Student: The target is a bacterial transcriptional repressor.

Target sequence: MPMERAKQQLTVLRALGEAEGPLSARELWSRLGGTGIGLATVYRALRRGVEQGTLASVEMLGGGVRYEPKNRGHHHHFLCSICNHAFDLFGCVEGLESLVPDGFQMTEHEVVLIGTCDACASAA

Starting minibinder: MSRRRRVIEVSVPPPRPAKVRFKSGKRFRFKPYFKAKFVLLDGGRRRSRRRAERELRRALREAPELAAEQAAEILRRQMRRS

A model of the two together, with the target as the first chain:
Amino acid sequence: MPMERAKQQLTVLRALGEAEGPLSARELWSRLGGTGIGLATVYRALRRGVEQGTLASVEMLGGGVRYEPKNRGHHHHFLCSICNHAFDLFGCVEGLESLVPDGFQMTEHEVVLIGTCDACASAA
Amino acid sequence: MSRRRRVIEVSVPPPRPAKVRFKSGKRFRFKPYFKAKFVLLDGGRRRSRRRAERELRRALREAPELAAEQAAEILRRQMRRS
């Protein structure tokens, strides 16, 4: 008997909500090992979540597309170049509006920190 | 409509890596990239996307360093738990 589409989608959404940062489809699929959910099903659930407005896609510099729950508040990202894990950084960055030239309005901004996370730095 | 909404996304790289030292003495090295989305309000009807992107990158060349100091503080706060 095939697993219900709704149950599979909820499993995917729960895993994303528990993550420390945005996940790629393959990272999410790896976390769901043992559930029987295939990679194609993961991609379909992610696409549906984005279309329904429950997920946002995040394009990381050189790291491909990742996904996270929408409505996370103002946040930024850290990407570890060693383990490729992405982490949420919650907080505000101020003073940026004074840099915006006339004729433009900044609607969104994000700081992406790319470097070595504490765990990877400790393991060295 | 002469004032059509266009969204332009830019990514501004840092001039140099930033370093953060944790309370435990560990060093944390990163490059702070600034990404942002903009809407053209006026003059956009004659500006190409490439020209708008260059203007924004030039105007925002200090944004990565300005943001890095604040982002580093956020990172320190969150990493204290580990």

Tutor: All structures and binding outcomes here are computed predictions, not measurements.

Student: Should I worry about L56I+A59W+R77Y in the binder, or welcome it?

Tutor: Worry: binding is predicted to worsen greatly, so the starting design remains our reference. On the binder's helix, A59 rests against target P101, while W59 also reaches L96, L99 and V100. However, I56 loses target P101, and binder K35 loses its salt bridge to target E110. Position 77 makes no lasting contact either way. The bulky tryptophan may displace its neighbours, though its effect isn't isolated.

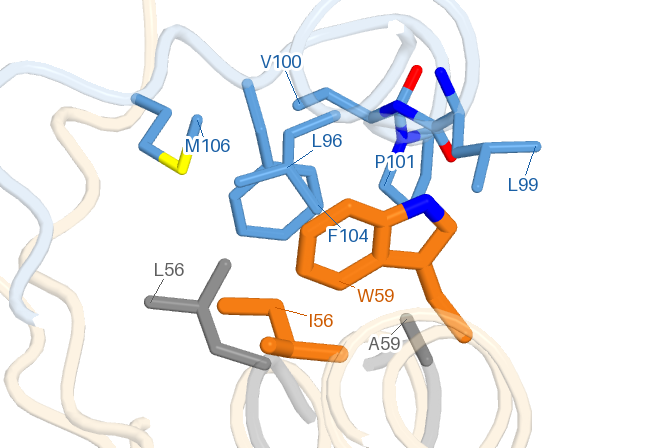
A59W and L56I near target L99, P101 and F104, with old side chains gray, new ones orange and target residues blue. In every panel, a dashed line is a polar contact in that particular model; only those that persist from model to model count as bonds in the text.

Student: How does F28L compare with the reference?

Tutor: It probably outperforms it, and becomes the new reference. On the binder's interface strand, F28 touches target F78, T116 and C117. Leucine keeps only F78, while binder L75 gains target L113 and binder K26 loses a hydrogen bond to target S122. A smaller hydrophobic side chain may let the nearby helix settle better.

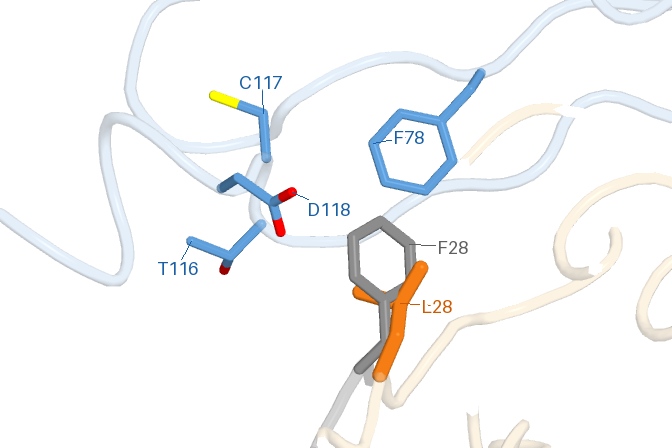
F28L beside target F78, T116 and C117.

Student: Does R29H+F38Y change affinity?

Tutor: No, predicted affinity stays about the same, and the reference stands. Either residue at binder position 29 only grazes the target. Y38 lies against target V100, F104, Q105 and M106 just as phenylalanine does, suggesting that this patch accepts the added hydroxyl without benefiting from it.

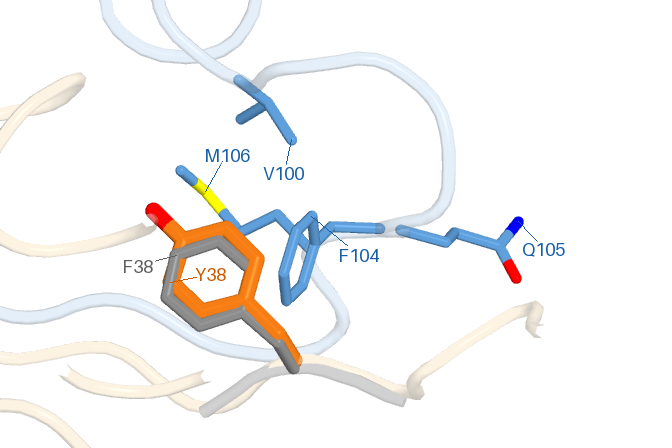
F38Y among target V100, F104, Q105 and M106.

Student: If the reference acquires F34H+K35P+E55A, which way would binding move?

Tutor: Steeply downward, most likely, so we keep the reference. There, binder F34 touches target L96 and H109, binder K35 pairs with target E110 through both backbone and charge, and binder E55 meets target F104. This design has no reliable placement, so its contacts are unknown. Proline lacks the backbone NH used in strand pairing, and histidine is more polar than phenylalanine; either could hurt.

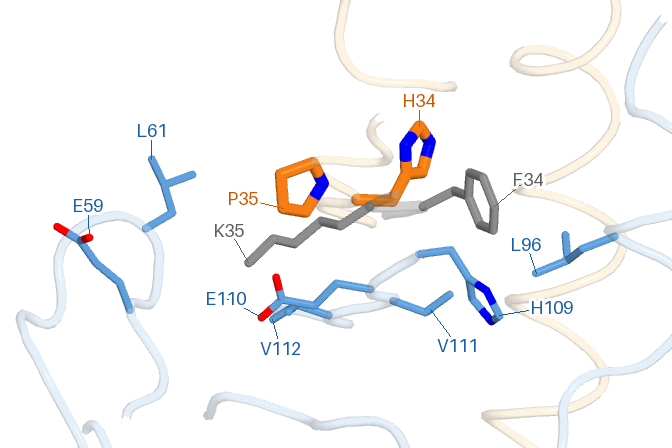
K35P and F34H with target L96, H109, E110 and V112.

Student: What is the expected affinity change for V39P+I74L?

Tutor: An increase, and both replacements carry forward. At the end of the binder's strand, P39 keeps target T107 but gives up valine's backbone bond to Q105. On the helix, L74 keeps target G91 but loses L89. The binder's loop also loses contacts at L40 and L41. These losses don't explain the gain, and neither replacement can be credited alone.

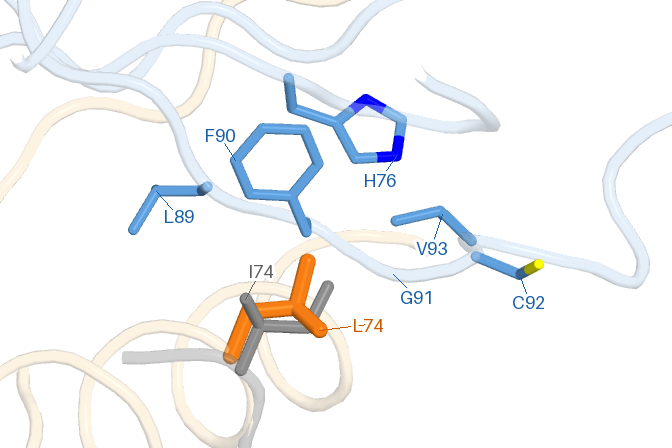
I74L near target H76, L89 and G91.

Student: In what direction, if any, would K26L move binding?

Tutor: Sharply downward in the prediction, so lysine stays. In the current reference, binder K26 forms a salt bridge with target D118. Leucine still touches that aspartate but cannot balance its charge, a plausible reason for the drop. Binder L28 also loses target F78.

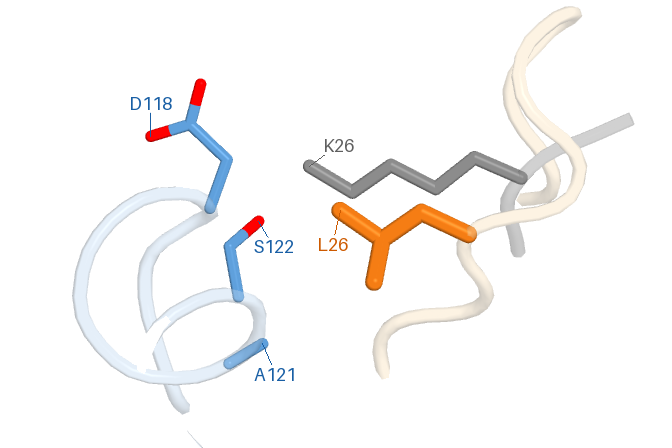
K26L beside target D118, A121 and S122.

Student: Should I welcome F34H+R47S, or worry about it?

Tutor: Worry: predicted binding is much worse, and the reference holds. Binder F34 normally nestles against target L96, M106 and H109, and the binder's loop residue R47 leans on target F104. The new complex is too uncertain to read. Smaller, polar replacements may cover those largely hydrophobic surfaces poorly.

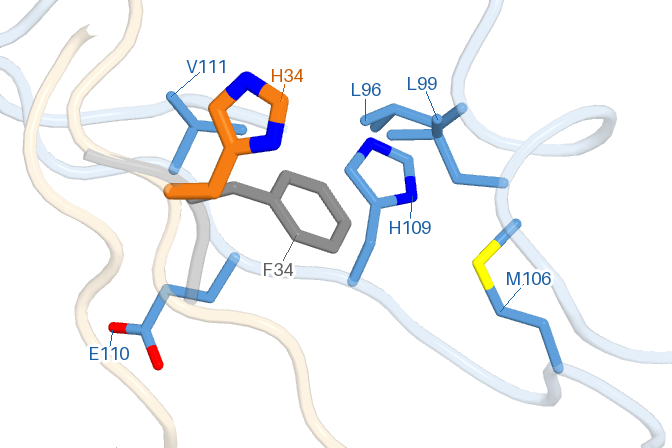
F34H with target L96, M106 and H109.

Student: Evaluate M79F against the reference.

Tutor: It probably matches the reference, and isn't adopted. On the binder's helix, M79 has no persistent partner, whereas phenylalanine reaches target F78, F87 and L89. Meanwhile, binder K35 loses its salt bridge to target E110. The changes may offset each other; added contact need not mean improvement.

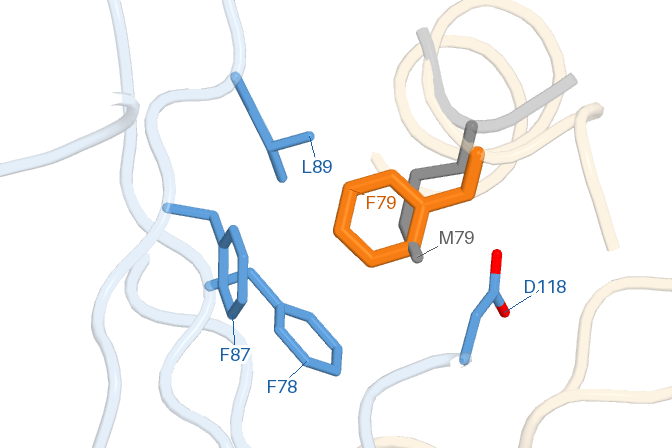
M79F near target F78, F87 and L89.

Student: Does F34W+R47L alter affinity?

Tutor: Yes, it greatly reduces modelled affinity, so neither replacement is kept. Binder W34 retains phenylalanine's partners, target L96, M106 and H109, while L47 only brushes target F104, where arginine sits snugly. The larger ring may fit badly, the loop may lose support, or both.

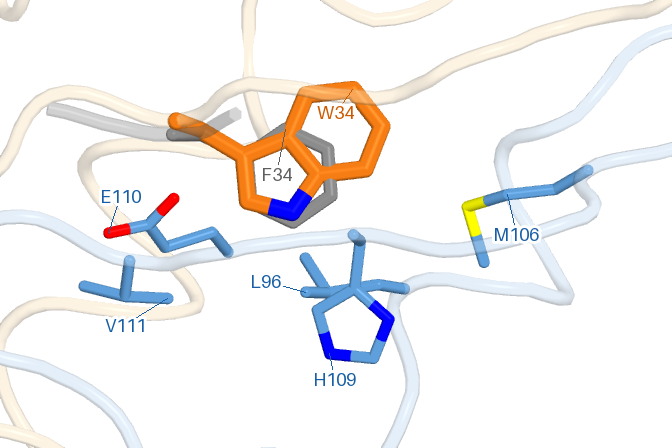
F34W among target L96, M106 and H109.

Student: Suppose the reference acquires Y33I+K37R+M79F. Where would binding go?

Tutor: Downward, most likely, leaving the reference unchanged. Binder I33 keeps the backbone bond to target V112 and contact with I114, but loses tyrosine's contact with L61. R37 preserves lysine's interactions with target T107 and E108. F79 again reaches the patch around target F78, and binder K35 again loses its salt bridge. Since M79F alone is about neutral, losing the tyrosine is the likeliest cause.

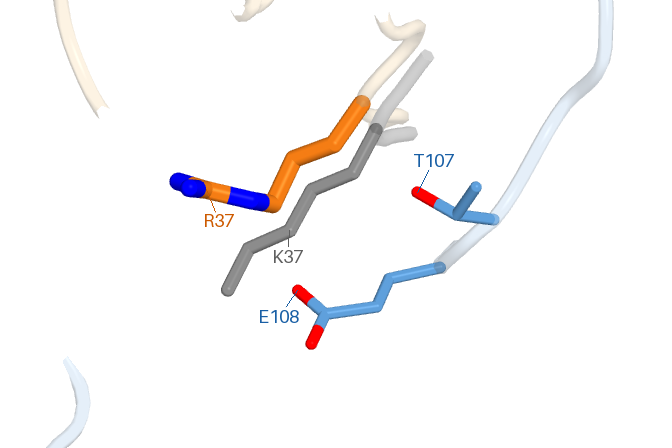
K37R beside target T107 and E108.

Student: What affinity change is expected from S11V+K37R+Q78N?

Tutor: An increase, making this the reference. On another binder strand, V11 settles against target L61, which serine only skims, a sensible hydrophobic match. R37 keeps the salt bridge to target E108. N78, like glutamine, touches target L89 and hydrogen-bonds to the backbone of F90. Binder L74 gains target H76 and L89, although binder A36 loses target H109. Better packing may explain the gain, but the replacements share the credit.

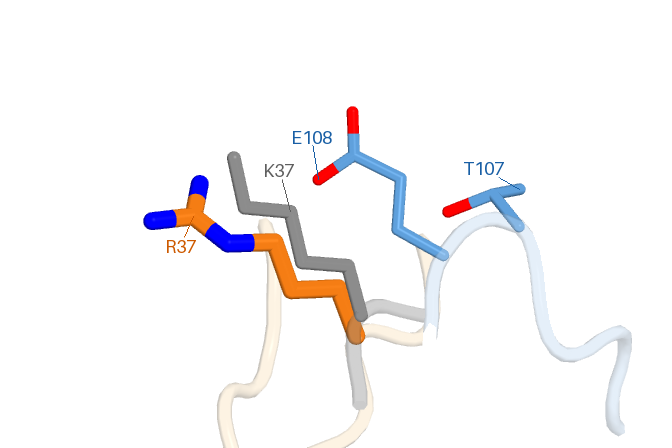
K37R with target T107 and E108.

Student: Which way, if any, would R46E+A63S move binding?

Tutor: Far downward, by prediction, so the reference stays. Binder position 46 has no stable contact before or after. A63 lightly touches target L96 and L99, and serine loses even that. Binder E55 and L56 leave target F104 as binder R51 moves onto it. This suggests a shifted helix, though the local contacts don't show why.

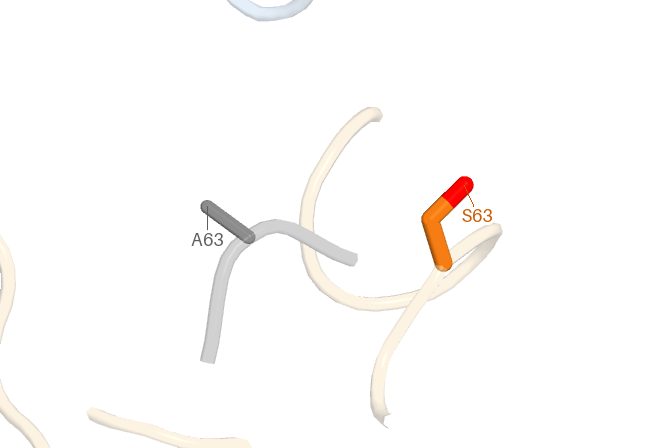
A63S, with the old binder laid onto the new pose and no target residue close enough to draw.

Student: Is A59R+A63Y cause for worry or for hope?

Tutor: Worry: binding is predicted to fall a long way, and both are dropped. Binder R59 trades alanine's contact with target P101 for contact with L99, a hydrogen bond to the S98 backbone and a salt bridge to D102. Y63 finds no lasting partner. Binder E55 and L56 again leave target F104, and binder L66 leaves target L96. As with tryptophan, a large residue at 59 may gain contacts at its neighbours' expense.

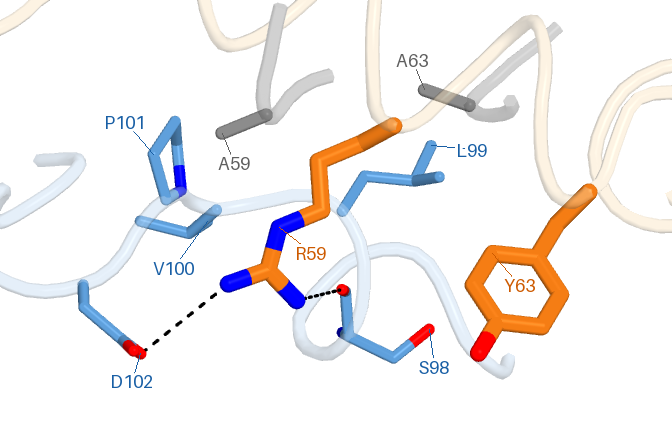
A59R and A63Y with target S98, L99, P101 and D102.

Student: How does Y33V measure up against the reference?

Tutor: It probably underperforms it, so tyrosine stays. Binder V33 still touches target L61 and I114 and pairs with the V112 backbone, but binder E9 now sits near the like-charged target E59, and binder F34 and L66 lose some packing. Together with the isoleucine design, this suggests a broad ring covers the site better than a short, branched side chain.

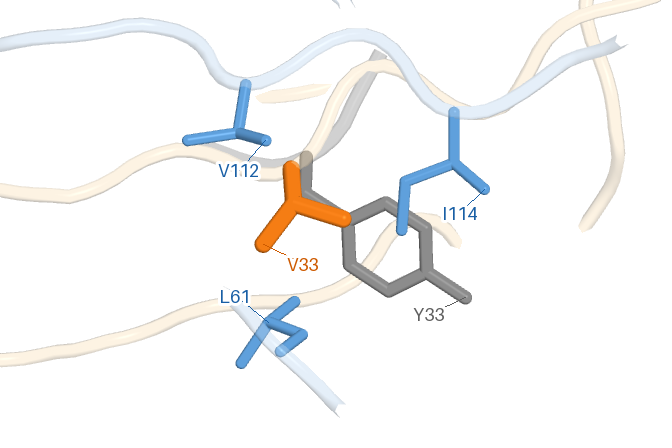
Y33V beside target L61, V112 and I114.

Student: Does F30W+R37I affect affinity?

Tutor: Yes, computed affinity drops steeply, and we retain the reference. There, binder F30 rests on target L113, and binder R37 forms a salt bridge with target E108. No dependable arrangement emerges for this design. Tryptophan may crowd its site, and isoleucine cannot pair with a charge, but the effects can't be separated.

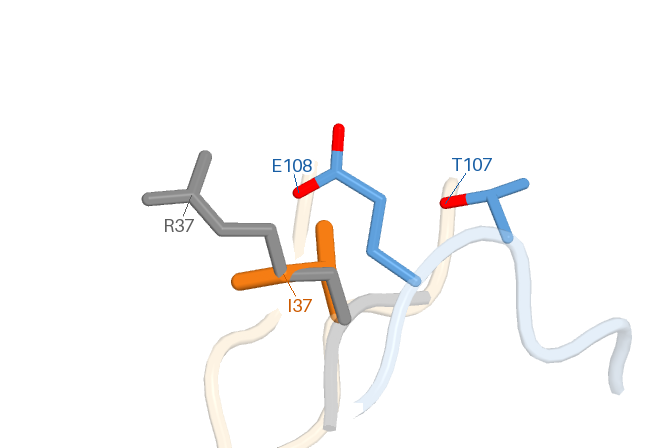
R37I with target T107 and E108.

Student: If the reference takes on K35R+E55D+L75Q, which way would binding go?

Tutor: Far downward, most likely, so none carries forward. In the reference, binder K35 engages target E59, E110 and V112, binder E55 touches target F104, and binder L75 sits among target F78, L89 and L113. The new placement is uncertain. Polar glutamine in that hydrophobic patch is a reasonable suspect, though the other replacements change reach even while preserving charge.

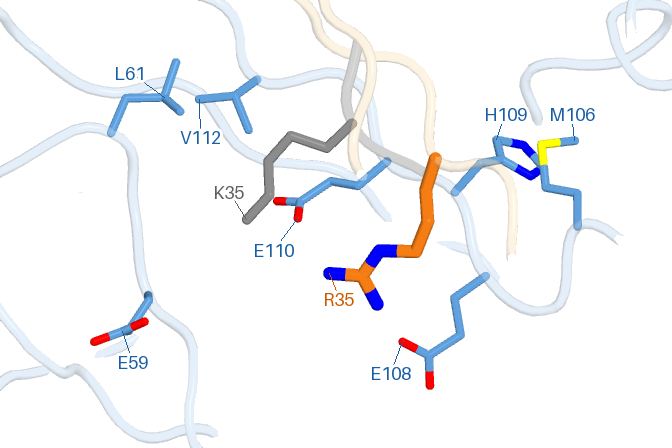
K35R, with the variant laid onto the earlier design's pose, near target E59, E110 and V112.

Student: Which design comes out best overall?

Tutor: The one carrying S11V+F28L+K37R+V39P+I74L+Q78N. It is predicted to bind far better than the start, with a confidently modelled interface.

Final sequence: MSRRRRVIEVVVPPPRPAKVRFKSGKRLRFKPYFKARFPLLDGGRRRSRRRAERELRRALREAPELAAEQAAELLRRNMRRS

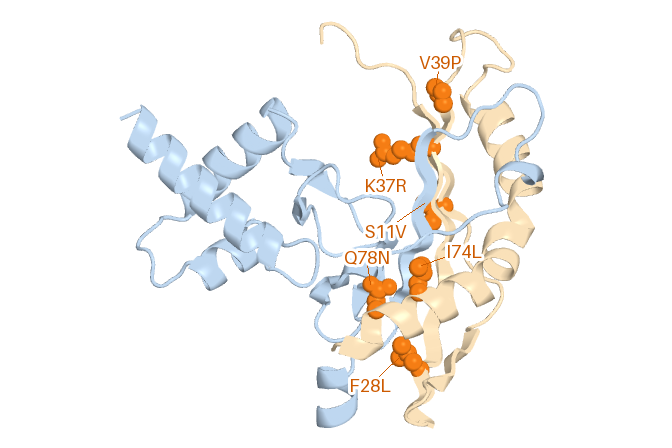
The whole final complex, with the target pale blue, the binder pale orange and side chains that differ from the start as orange spheres.

Student: What does this target want from a binder?

Tutor: The predictions favor a binder strand whose backbone, at 31, 33, 35 and 37, pairs with the target's stretch from T107 to I114. Along it, they favor phenylalanine at 30 and 34, tyrosine at 33, either ring at 38, and positive side chains at 35 and 37 facing target E110 and E108. Lysine is preferred to leucine at binder 26, although its salt bridge isn't seen in every design.

Around that strand, they favor moderately sized hydrophobic residues: binder V11 on target L61, binder L28 on target F78, and binder L74 and L75 around target L89. Binder P39 and N78 fit too, with alanines retained at 59 and 63.

They discourage proline in the middle of the paired strand, polar residues at binder 34 or 75, tryptophan at 30 or 34, short branched residues at 33, shortening R47, and bulk at 59 or 63. Most of these lessons come from combined replacements, so the evidence for individual preferences is firmest at 26, 28 and 33.